Side-chain substitutions in an antibody Fv directed at a molybdopterin synthase subunit

The starting design was an antibody Fv modeled against the sulfur carrier subunit of bacterial molybdopterin synthase. All structures and effects on binding described here were computed, and none has been tested by experiment.

Target: MNHEPISEDIQITVKLFAIFQEILATDEMQITLASGTSVSQIFDRLVSQHPHLEKWRSLTRYAVNLNFAEPQTILKNGDEVALIPPVSGG

Starting design: VH: EVQLVQSGAEVKKPGDSLKISCKGSGYTSGIILVGWVRQKPGKGLEWMGIIMMDYSLKRYSPSSLGQVSISVDKSISTAYLQWSSLKASDTAMYYCARSVFDWDKPYYSIQFQYWGQGTLVTVSS VL: QSVLTQPPSVSAAPGQKVTISCSGSNSNIGGEYVSWYQQLPETAPKLLIYENNKRPSGIPDRFSGSKSGTSATLGITGLQTGDEADYYCGTYDNSLGIYVFGTGTKVTVL

Predicted complex (target, then binder):
């Protein structure tokens, strides 16, 4: 009996605030992703389900375990990712 | 100019609760993170944790998780470090430090630009 | 076991150069920005070098930073008695998901 090994999946916690919290109706979600997934691909998944989020993509910053990361940063199992929307100006 | 002013020195006994503060003043453009750093007598700097001021999102070092609580009151630009039950091994100087993320950058590694003067906590029977 | 290791002490005469190493790994120095902090006796730390090699306003150019691979180096030229302090490297560790300070180096001016 022969079968191909599968890529190890990773579990990511996504923290949501402001507009993301409103549109997605939650402040937190758990996401299963393939190993080698970048932080910005989280946004891709959200847009696939909520297309009107696309306008926020360029205005969003990513914090991985409270360290702000480049969009291409590769995620690891157990990472906490915050999607930080634009702050309201005073 | 940014200034971080910490609450005064504390002399406590084991089992006491304690909450120390770090108040920021001065204009800062960007996202503010406040870190707490411990320095035991004669030892080096030890990062305890960090909190994002605007959203109260926080992260602890493994040694601090479950041992202390970090919080903020953003309406008065103040961060807190809190113990429910102090131990003698908590005797140390405690610094707050501020990391500021410039919104115009696509990413930012944590770096502590501003430091408070320190709060000495002495725990003895 | 320290994540970021520094020599315990270095010393030199006034006017000389000292270098301070900070040894880490691919998950910290190798992939993240390195900062250096100066702690003068009885004072709070202050930021000396950020983003590996940049100086905040007010830090003279005789202080310099660099990194190569998983090691970072702080250089101090024109050593002065006012430079006697403890020096710490610091960086985010992307494997542990935390910030880490180095073990610290005491600089003595002979």
């Amino acid at each position: 009996m022969n079968h191909e090994p599968i890529s190890e999946d990773i579990q990511i916690t996504v923290k949501l605030f402001a507009i993301f919290q409103e549109i997605l109706a939650t402040d937190e979600m758990q996401i299963t992703l393939a190993s080698g997934t970048s932080v910005s691909q989280i946004f891709d998944r959200l847009v696939s389900q909520h297309p009107h989020l696309e306008k926020w993509r360029s205005l969003t910053r990513y914090a991985v375990n409270l360290n702000f990361a480049e969009p291409q940063t590769i995620l690891k199992n157990g990472d906490e990712v915050a999607l930080i929307p634009p702050v309201s100006g005073g | 100019e940014v200034q971080l002013v910490q609450s005064g020195a504390e002399v406590k006994k084991p089992g006491d609760s304690l909450k120390i503060s770090c108040k920021g003043s001065g204009y800062t453009s960007g996202i503010i993170l406040v870190g707490w750093v411990r320095q035991k007598p004669g030892k080096g700097l030890e990062w305890m944790g960090i909190i994002m001021m605007d959203y109260s999102l926080k992260r602890y070092s493994p040694s601090s998780l479950g041992q202390v609580s970090i919080s903020v009151d953003k309406s008065i630009s103040t961060a807190y470090l809190q113990w429910s039950s102090l131990k003698a091994s908590d005797t140390a100087m405690y610094y707050c430090a501020r990391s500021v993320f410039d919104w115009d950058k696509p990413y930012y590694s944590i770096q502590f630009q501003y430091w408070g003067q320190g709060t000495l906590v002495t725990v003895s029977s | 076991q320290s994540v970021l290791t520094q020599p315990p002490s270095v010393s030199a005469a006034p006017g000389q150069k000292v270098t301070i190493s900070c040894s880490g790994s691919n998950s910290n120095i190798g992939g993240e920005y390195v900062s250096w902090y100066q702690q003068l006796p009885e004072t709070a730390p202050k930021l000396l070098i950020y983003e590996n090699n940049k100086r905040p306003s007010g830090i003279p150019d005789r202080f310099s930073g660099s990194k190569s691979g998983t090691s970072a180096t702080l250089g101090i030229t024109g050593l002065q008695t006012g430079d006697e302090a403890d020096y710490y490297c610091g960086t985010y560790d992307n494997s542990l998901g935390i910030y880490v300070f180095g073990t610290g180096t005491k600089v003595t001016v002979l």

Numbering runs sequentially along each chain, without an antibody numbering scheme. Binder residues are labeled heavy or light, and all others belong to the target.

The Fv sat across the target's Asn65–Glu70 loop and the surface beside it. CDR-H2 covered Phe17, Leu66 and Ile84, while CDR-H3 reached Arg61, Pro85 and Pro86 and paired its backbone with that of Phe68. The light chain added hydrogen bonds to Val64, Asn67 and Lys76. Each trial was compared with the parent sequence, meaning the best design up to that point.

Trial 1. The variant combining heavy Tyr55→Ile, heavy Tyr108→Phe and light Tyr92→Asn behaved as a severely compromised binder in the prediction. The three tyrosines had, respectively, lain against Phe17 and Ile84, paired backbones with Phe68, and hydrogen-bonded to the Val64 backbone. The variant could not be placed reliably on the target, so the damage could not be traced to any one substitution.

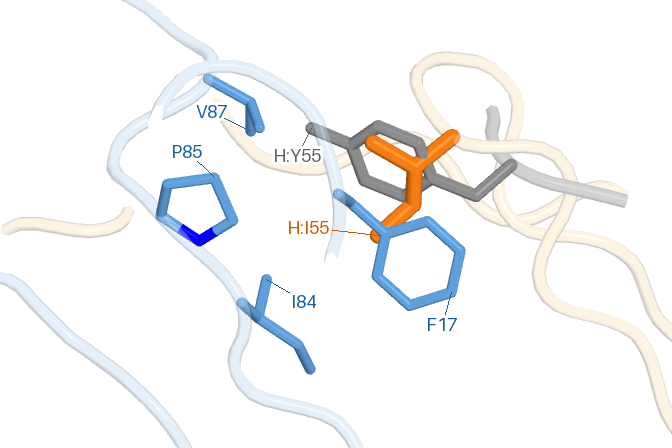
Heavy Tyr55→Ile near target Phe17, Ile84, Pro85 and Val87, with the old side chain in gray, the new one in orange and target residues in blue. Dashes in these pictures mark polar contacts in a single prediction; some don't hold up in repeat predictions, and the text doesn't count them.

Trial 2. For light Tyr33→Arg, the computed comparison with the parent sequence came out better. The tyrosine in CDR-L1 had made no lasting contact, whereas the long, positively charged arginine formed a salt bridge with Glu70. Some heavy-chain packing also rearranged, but the charge pair was the likeliest source of the gain. This variant became the parent sequence.

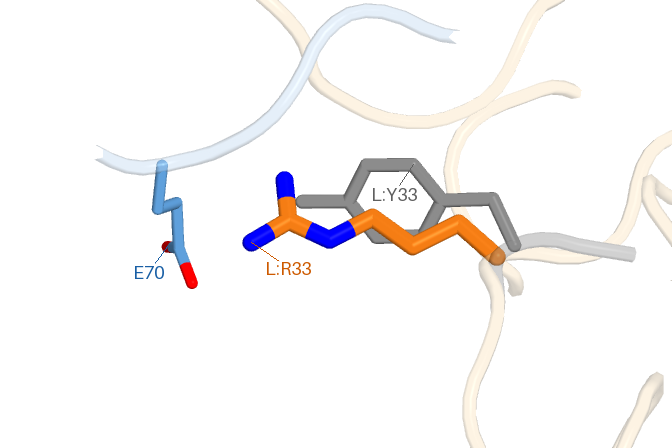
Light Tyr33→Arg beside target Glu70.

Trial 3. When light Arg33→Gly was assessed, the binder was predicted to underperform the parent sequence. Glycine had no side chain to offer Glu70, and the salt bridge disappeared, as did a contact between heavy Asp54 and Val87. This suggested that arginine had helped through its own interaction, beyond simply removing a bulky ring.

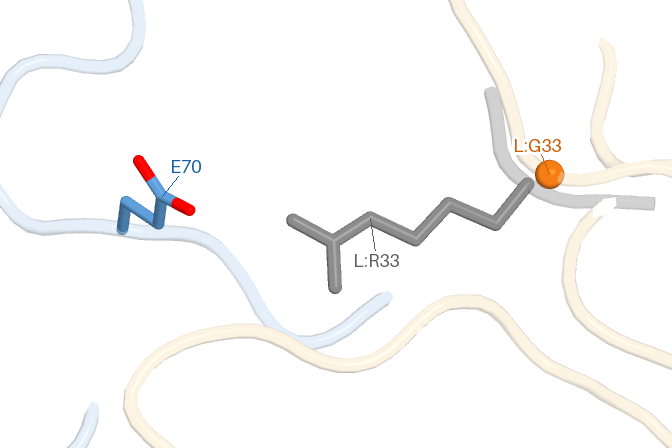
Light Arg33→Gly beside target Glu70.

Trial 4. The binder bearing light Tyr92→Ala underperformed the parent sequence in the model. This CDR-L3 tyrosine had rested on Asn67 and, in the current parent, hydrogen-bonded to the Asn65 backbone. Alanine still touched Asn67 but lost the bond. Either the ring or its hydroxyl could have been the important part.

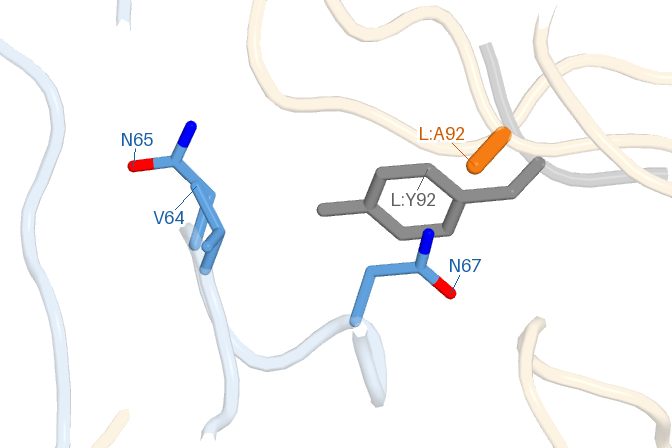
Light Tyr92→Ala near target Val64, Asn65 and Asn67.

Trial 5. The variant with heavy Asp54→Ala and light Tyr92→Phe behaved, by prediction, as a binder equivalent to the parent sequence, which was retained. Heavy Ala54 gave up the contact with Val87. Light Phe92 lost the hydrogen bond but packed against both Asn65 and Asn67. Set beside trial 4, this implied that the ring mattered more than the hydroxyl, although the second substitution left some doubt.

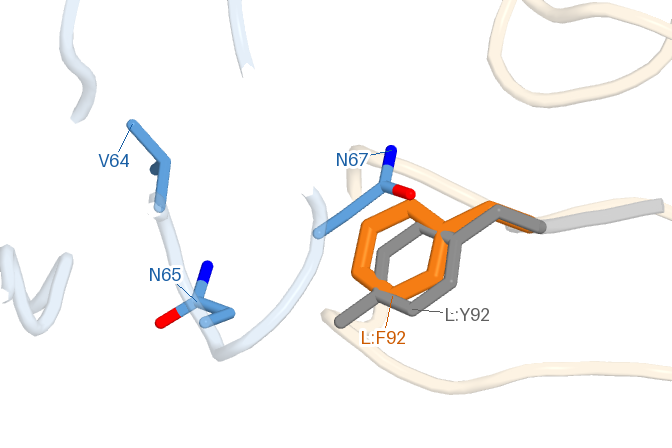
Light Tyr92→Phe near target Val64, Asn65 and Asn67.

Trial 6. Heavy Ile31→Leu gave a worse predicted binder than the parent sequence. Leucine kept this CDR-H1 position's contacts with Phe68 and Ile84 and added Val87, which heavy Asp54 ceased to touch. The contacts did not explain the decline, though the β-branched shape of isoleucine may have suited the site better.

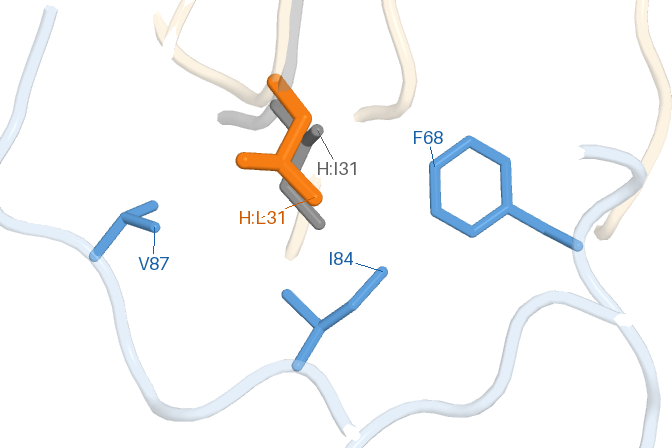
Heavy Ile31→Leu among target Phe68, Ile84 and Val87.

Trial 7. Heavy Leu57→Asn, heavy Trp103→Tyr and heavy Ile110→Asn were assessed together, and the binder was predicted to outperform the parent sequence. Heavy Asn57 stayed on Phe17 and Leu66 but released Lys15. Heavy Tyr103 kept Arg61 and Pro86, left Pro85, and hydrogen-bonded to the backbone of Leu59 in a target helix. Heavy Asn110 bonded to Asn67 and the Phe68 backbone, while light Glu32 lost its bond to Asn67. The new polar groups plausibly suited the exposed backbone, but credit could not be divided. All three substitutions were carried forward.

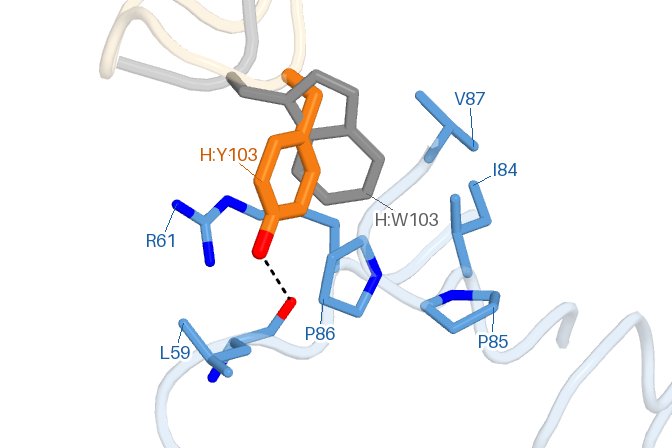
Heavy Trp103→Tyr near target Leu59, Arg61, Pro85 and Pro86.

Trial 8. The binder bearing heavy Met52→Arg, heavy Tyr103→Leu and light Arg33→Tyr was predicted to underperform the parent sequence by a wide margin. No dependable binding arrangement emerged. The substitutions put a charge where methionine had met hydrophobic Leu66, removed the hydroxyl bonded to Leu59, and withdrew the partner of Glu70. Any of these could have contributed.

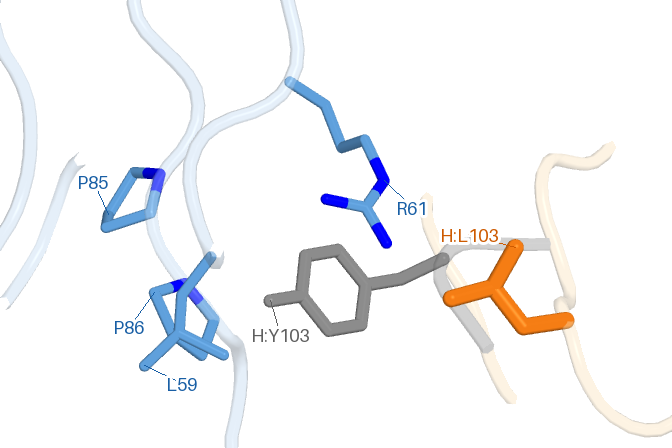
Heavy Tyr103→Leu near target Leu59, Arg61, Pro85 and Pro86, with the variant laid onto the earlier design's pose.

Trial 9. The variant with heavy Tyr103→Gly and light Tyr92→Gln behaved as a badly compromised binder in the model. Heavy Gly103 lost hold of Leu59, Arg61 and Pro86. Light Gln92 kept Asn67 but no longer bonded to Val64 or Asn65. New hydrogen bonds from heavy Tyr108 to Glu70 and from light Glu32 to Asn67 apparently could not compensate for the missing rings.

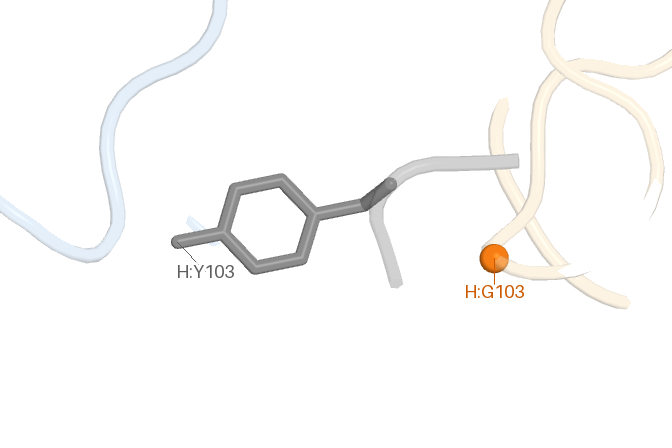
Heavy Tyr103→Gly, with the old binder laid onto the new pose and no target residue close enough to be drawn.

Trial 10. For heavy Phe101→Leu, the computed result was far worse than for the parent sequence. The CDR-H3 phenylalanine had lain against Arg61 and Phe68. Leucine kept Phe68 but exchanged Arg61 for Ala63, Leu66 and Ile84. Elsewhere, CDR-H2 found new partners, heavy Ile50 left Leu66, and the light Arg33 salt bridge broke. A flat ring suits both arginine and aromatic neighbors, and this one probably kept the wider interface in register.

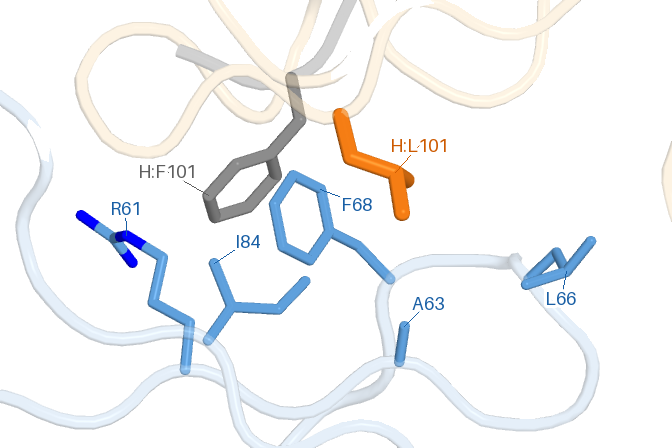
Heavy Phe101→Leu among target Arg61, Ala63, Leu66, Phe68 and Ile84.

Trial 11. On assessment of heavy Tyr108→Asn, the binder was expected to underperform the parent sequence. The tyrosine had only grazed Phe68, Ala69 and Glu70, and the shorter asparagine made no persistent contact. Even this loose cover may have been useful, or the ring may have supported the shape of CDR-H3.

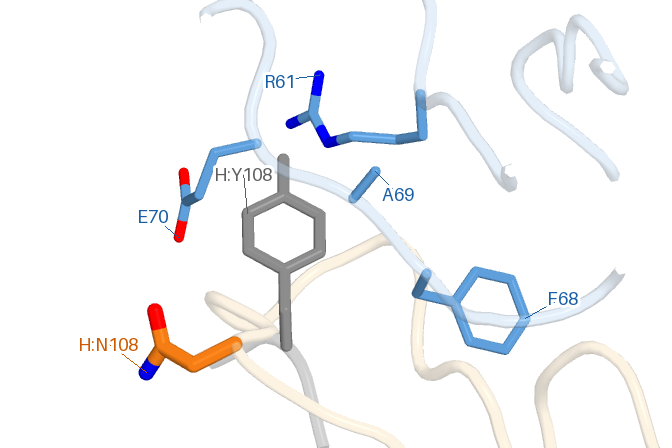
Heavy Tyr108→Asn near target Arg61, Phe68, Ala69 and Glu70.

Trial 12. The binder bearing heavy Tyr103→Trp and light Asn94→Gln underperformed the parent sequence in the prediction. Tryptophan regained Pro85 but lost the hydrogen bond to Leu59. Light Gln94 made a backbone hydrogen bond to Lys76, which asparagine had merely brushed. The result was consistent with a preference for tyrosine at heavy position 103, without isolating it.

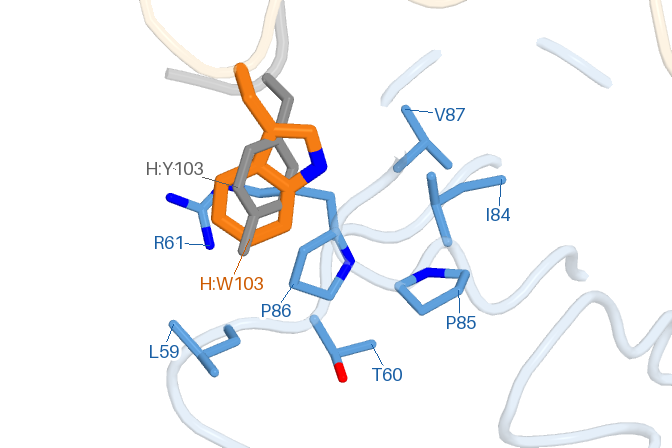
Heavy Tyr103→Trp near target Leu59, Arg61, Pro85 and Pro86.

Trial 13. The variant with light Glu32→Leu, light Tyr92→Met and light Asn94→Asp behaved as a greatly compromised binder when modeled. Light Leu32 lost a faint contact with Asn67, and light Asp94 touched Lys76 without forming a salt bridge. Light Met92 kept Asn67 but lost the bonds to Val64 and Asn65. Given trial 4, removal of this ring probably accounted for part of the decline.

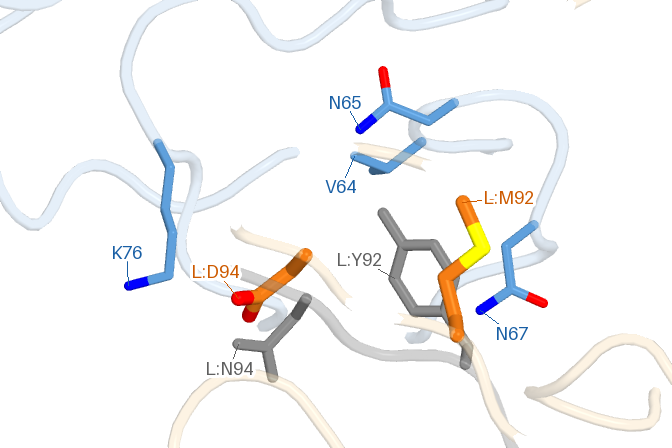
Light Tyr92→Met and light Asn94→Asp near target Val64, Asn65, Asn67 and Lys76.

Trial 14. Heavy Asn110→Phe with light Tyr92→Asp gave a far worse predicted binder than the parent sequence. Both original residues had hydrogen-bonded to the Val64–Phe68 stretch, and the variant found no well-defined position on the target. Phenylalanine cannot replace an amide's hydrogen bonds, and aspartate may have repelled backbone carbonyls, but neither explanation could be checked.

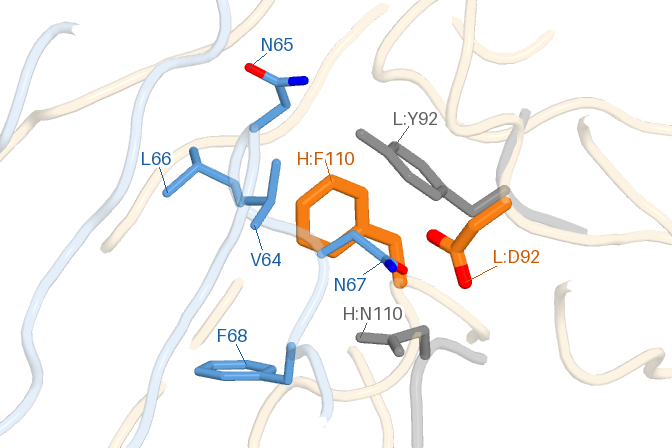
Heavy Asn110→Phe and light Tyr92→Asp near target Val64 through Phe68, with the variant laid onto the earlier design's pose.

Trial 15. When heavy Asp54→Glu and heavy Tyr55→Trp were assessed, the binder was predicted to outperform the parent sequence. Neither acid at heavy position 54 held a contact with the target. Tryptophan kept the tyrosine's contact with Phe17 and extended to Pro85. Broader cover of this nonpolar patch was the more evident explanation, although the substitutions were not tested separately. Both entered the parent sequence.

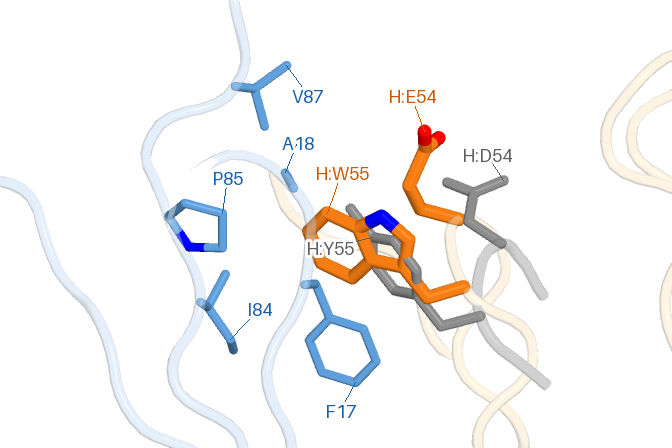
Heavy Tyr55→Trp and heavy Asp54→Glu near target Phe17, Ala18, Ile84, Pro85 and Val87.

Trial 16. The binder bearing heavy Ile50→Tyr fell far below the parent sequence in predicted binding. Tyrosine still touched Leu66, but the Fv shifted, and heavy Ile31 and heavy Leu33 both lost Phe68. Heavy Arg59 traded its hydrogen bond to Asn65 for a salt bridge with Glu80, coming close to the like-charged Lys15. The ring was probably too large for this CDR-H2 position.

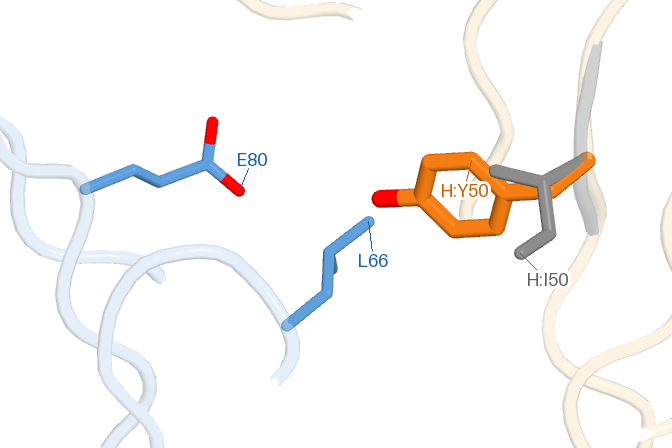
Heavy Ile50→Tyr near target Leu66 and Glu80, with the old binder laid onto the new pose.

Trial 17. The variant light Ser95→Gly behaved in the model as a binder equivalent to the parent sequence, and serine was kept. Both residues only skimmed Lys76, so the side chain at this edge of the interface appeared to contribute little.

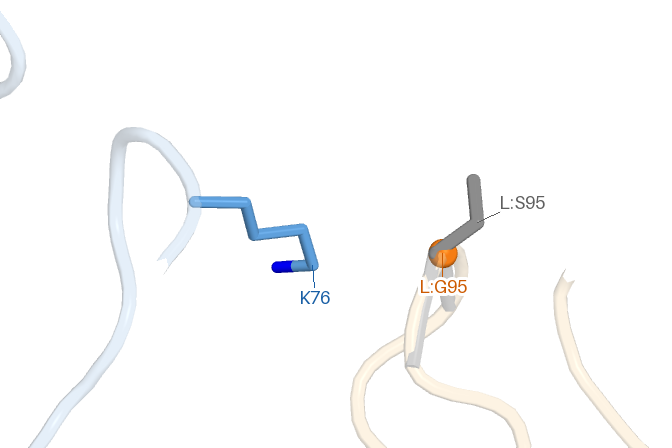
Light Ser95→Gly beside target Lys76.

Trial 18. For heavy Ile50→Glu, heavy Tyr103→Phe and heavy Asn110→Ile, the computed outcome was far worse than for the parent sequence. The complex could not be modeled with confidence. The substitutions introduced a charge where isoleucine had met Leu66, took the hydroxyl from a ring now lying on Arg61, Pro86 and Val87, and removed an amide bonded to the Leu66 backbone. Their separate costs remained unknown.

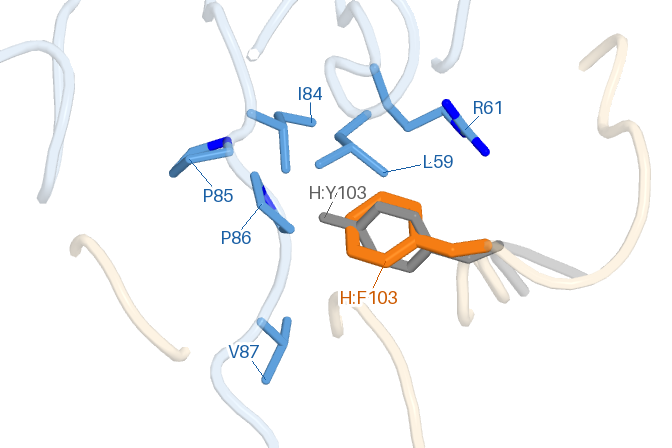
Heavy Tyr103→Phe near target Leu59, Arg61, Pro86 and Val87, with the variant laid onto the earlier design's pose.

The best design overall came from trial 15 and carried light Tyr33→Arg together with heavy Asp54→Glu, Tyr55→Trp, Leu57→Asn, Trp103→Tyr and Ile110→Asn. It was predicted to bind far better than the starting design, through a confidently modeled interface.

Final design: VH: EVQLVQSGAEVKKPGDSLKISCKGSGYTSGIILVGWVRQKPGKGLEWMGIIMMEWSNKRYSPSSLGQVSISVDKSISTAYLQWSSLKASDTAMYYCARSVFDYDKPYYSNQFQYWGQGTLVTVSS VL: QSVLTQPPSVSAAPGQKVTISCSGSNSNIGGERVSWYQQLPETAPKLLIYENNKRPSGIPDRFSGSKSGTSATLGITGLQTGDEADYYCGTYDNSLGIYVFGTGTKVTVL

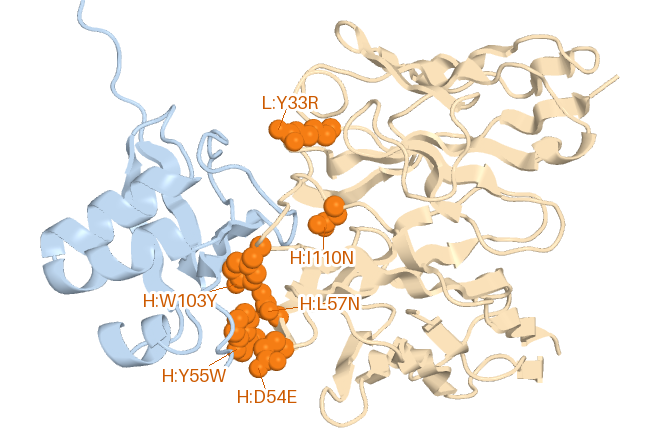
The whole final complex, with the target in pale blue, the binder in pale orange and side chains that differ from the start as orange spheres.

Against this target, the predictions favored closely fitted nonpolar side chains around Leu66 and Phe68, with isoleucine at heavy positions 31 and 50 and phenylalanine at heavy 101, against Arg61 and Phe68. Single substitutions also supported arginine at light 33 opposite Glu70, tyrosine at heavy 108, and a ring at light 92 over Asn65 and Asn67, where phenylalanine appeared to serve as well as tyrosine. Less certainly, since they arrived in combinations, the models favored tryptophan at heavy 55 over Phe17 and Pro85, tyrosine at heavy 103 on Arg61 and Pro86, and asparagine at heavy 110 to meet the target loop's backbone.

The predictions argued against replacing these rings with small or aliphatic side chains, leaving Glu70 without a positive partner, or forcing bulk against Leu66. Charges facing Leu66 were also suspect, though tried only in combination. New contacts did not offset predicted losses when they came at the expense of those that held the binder in place.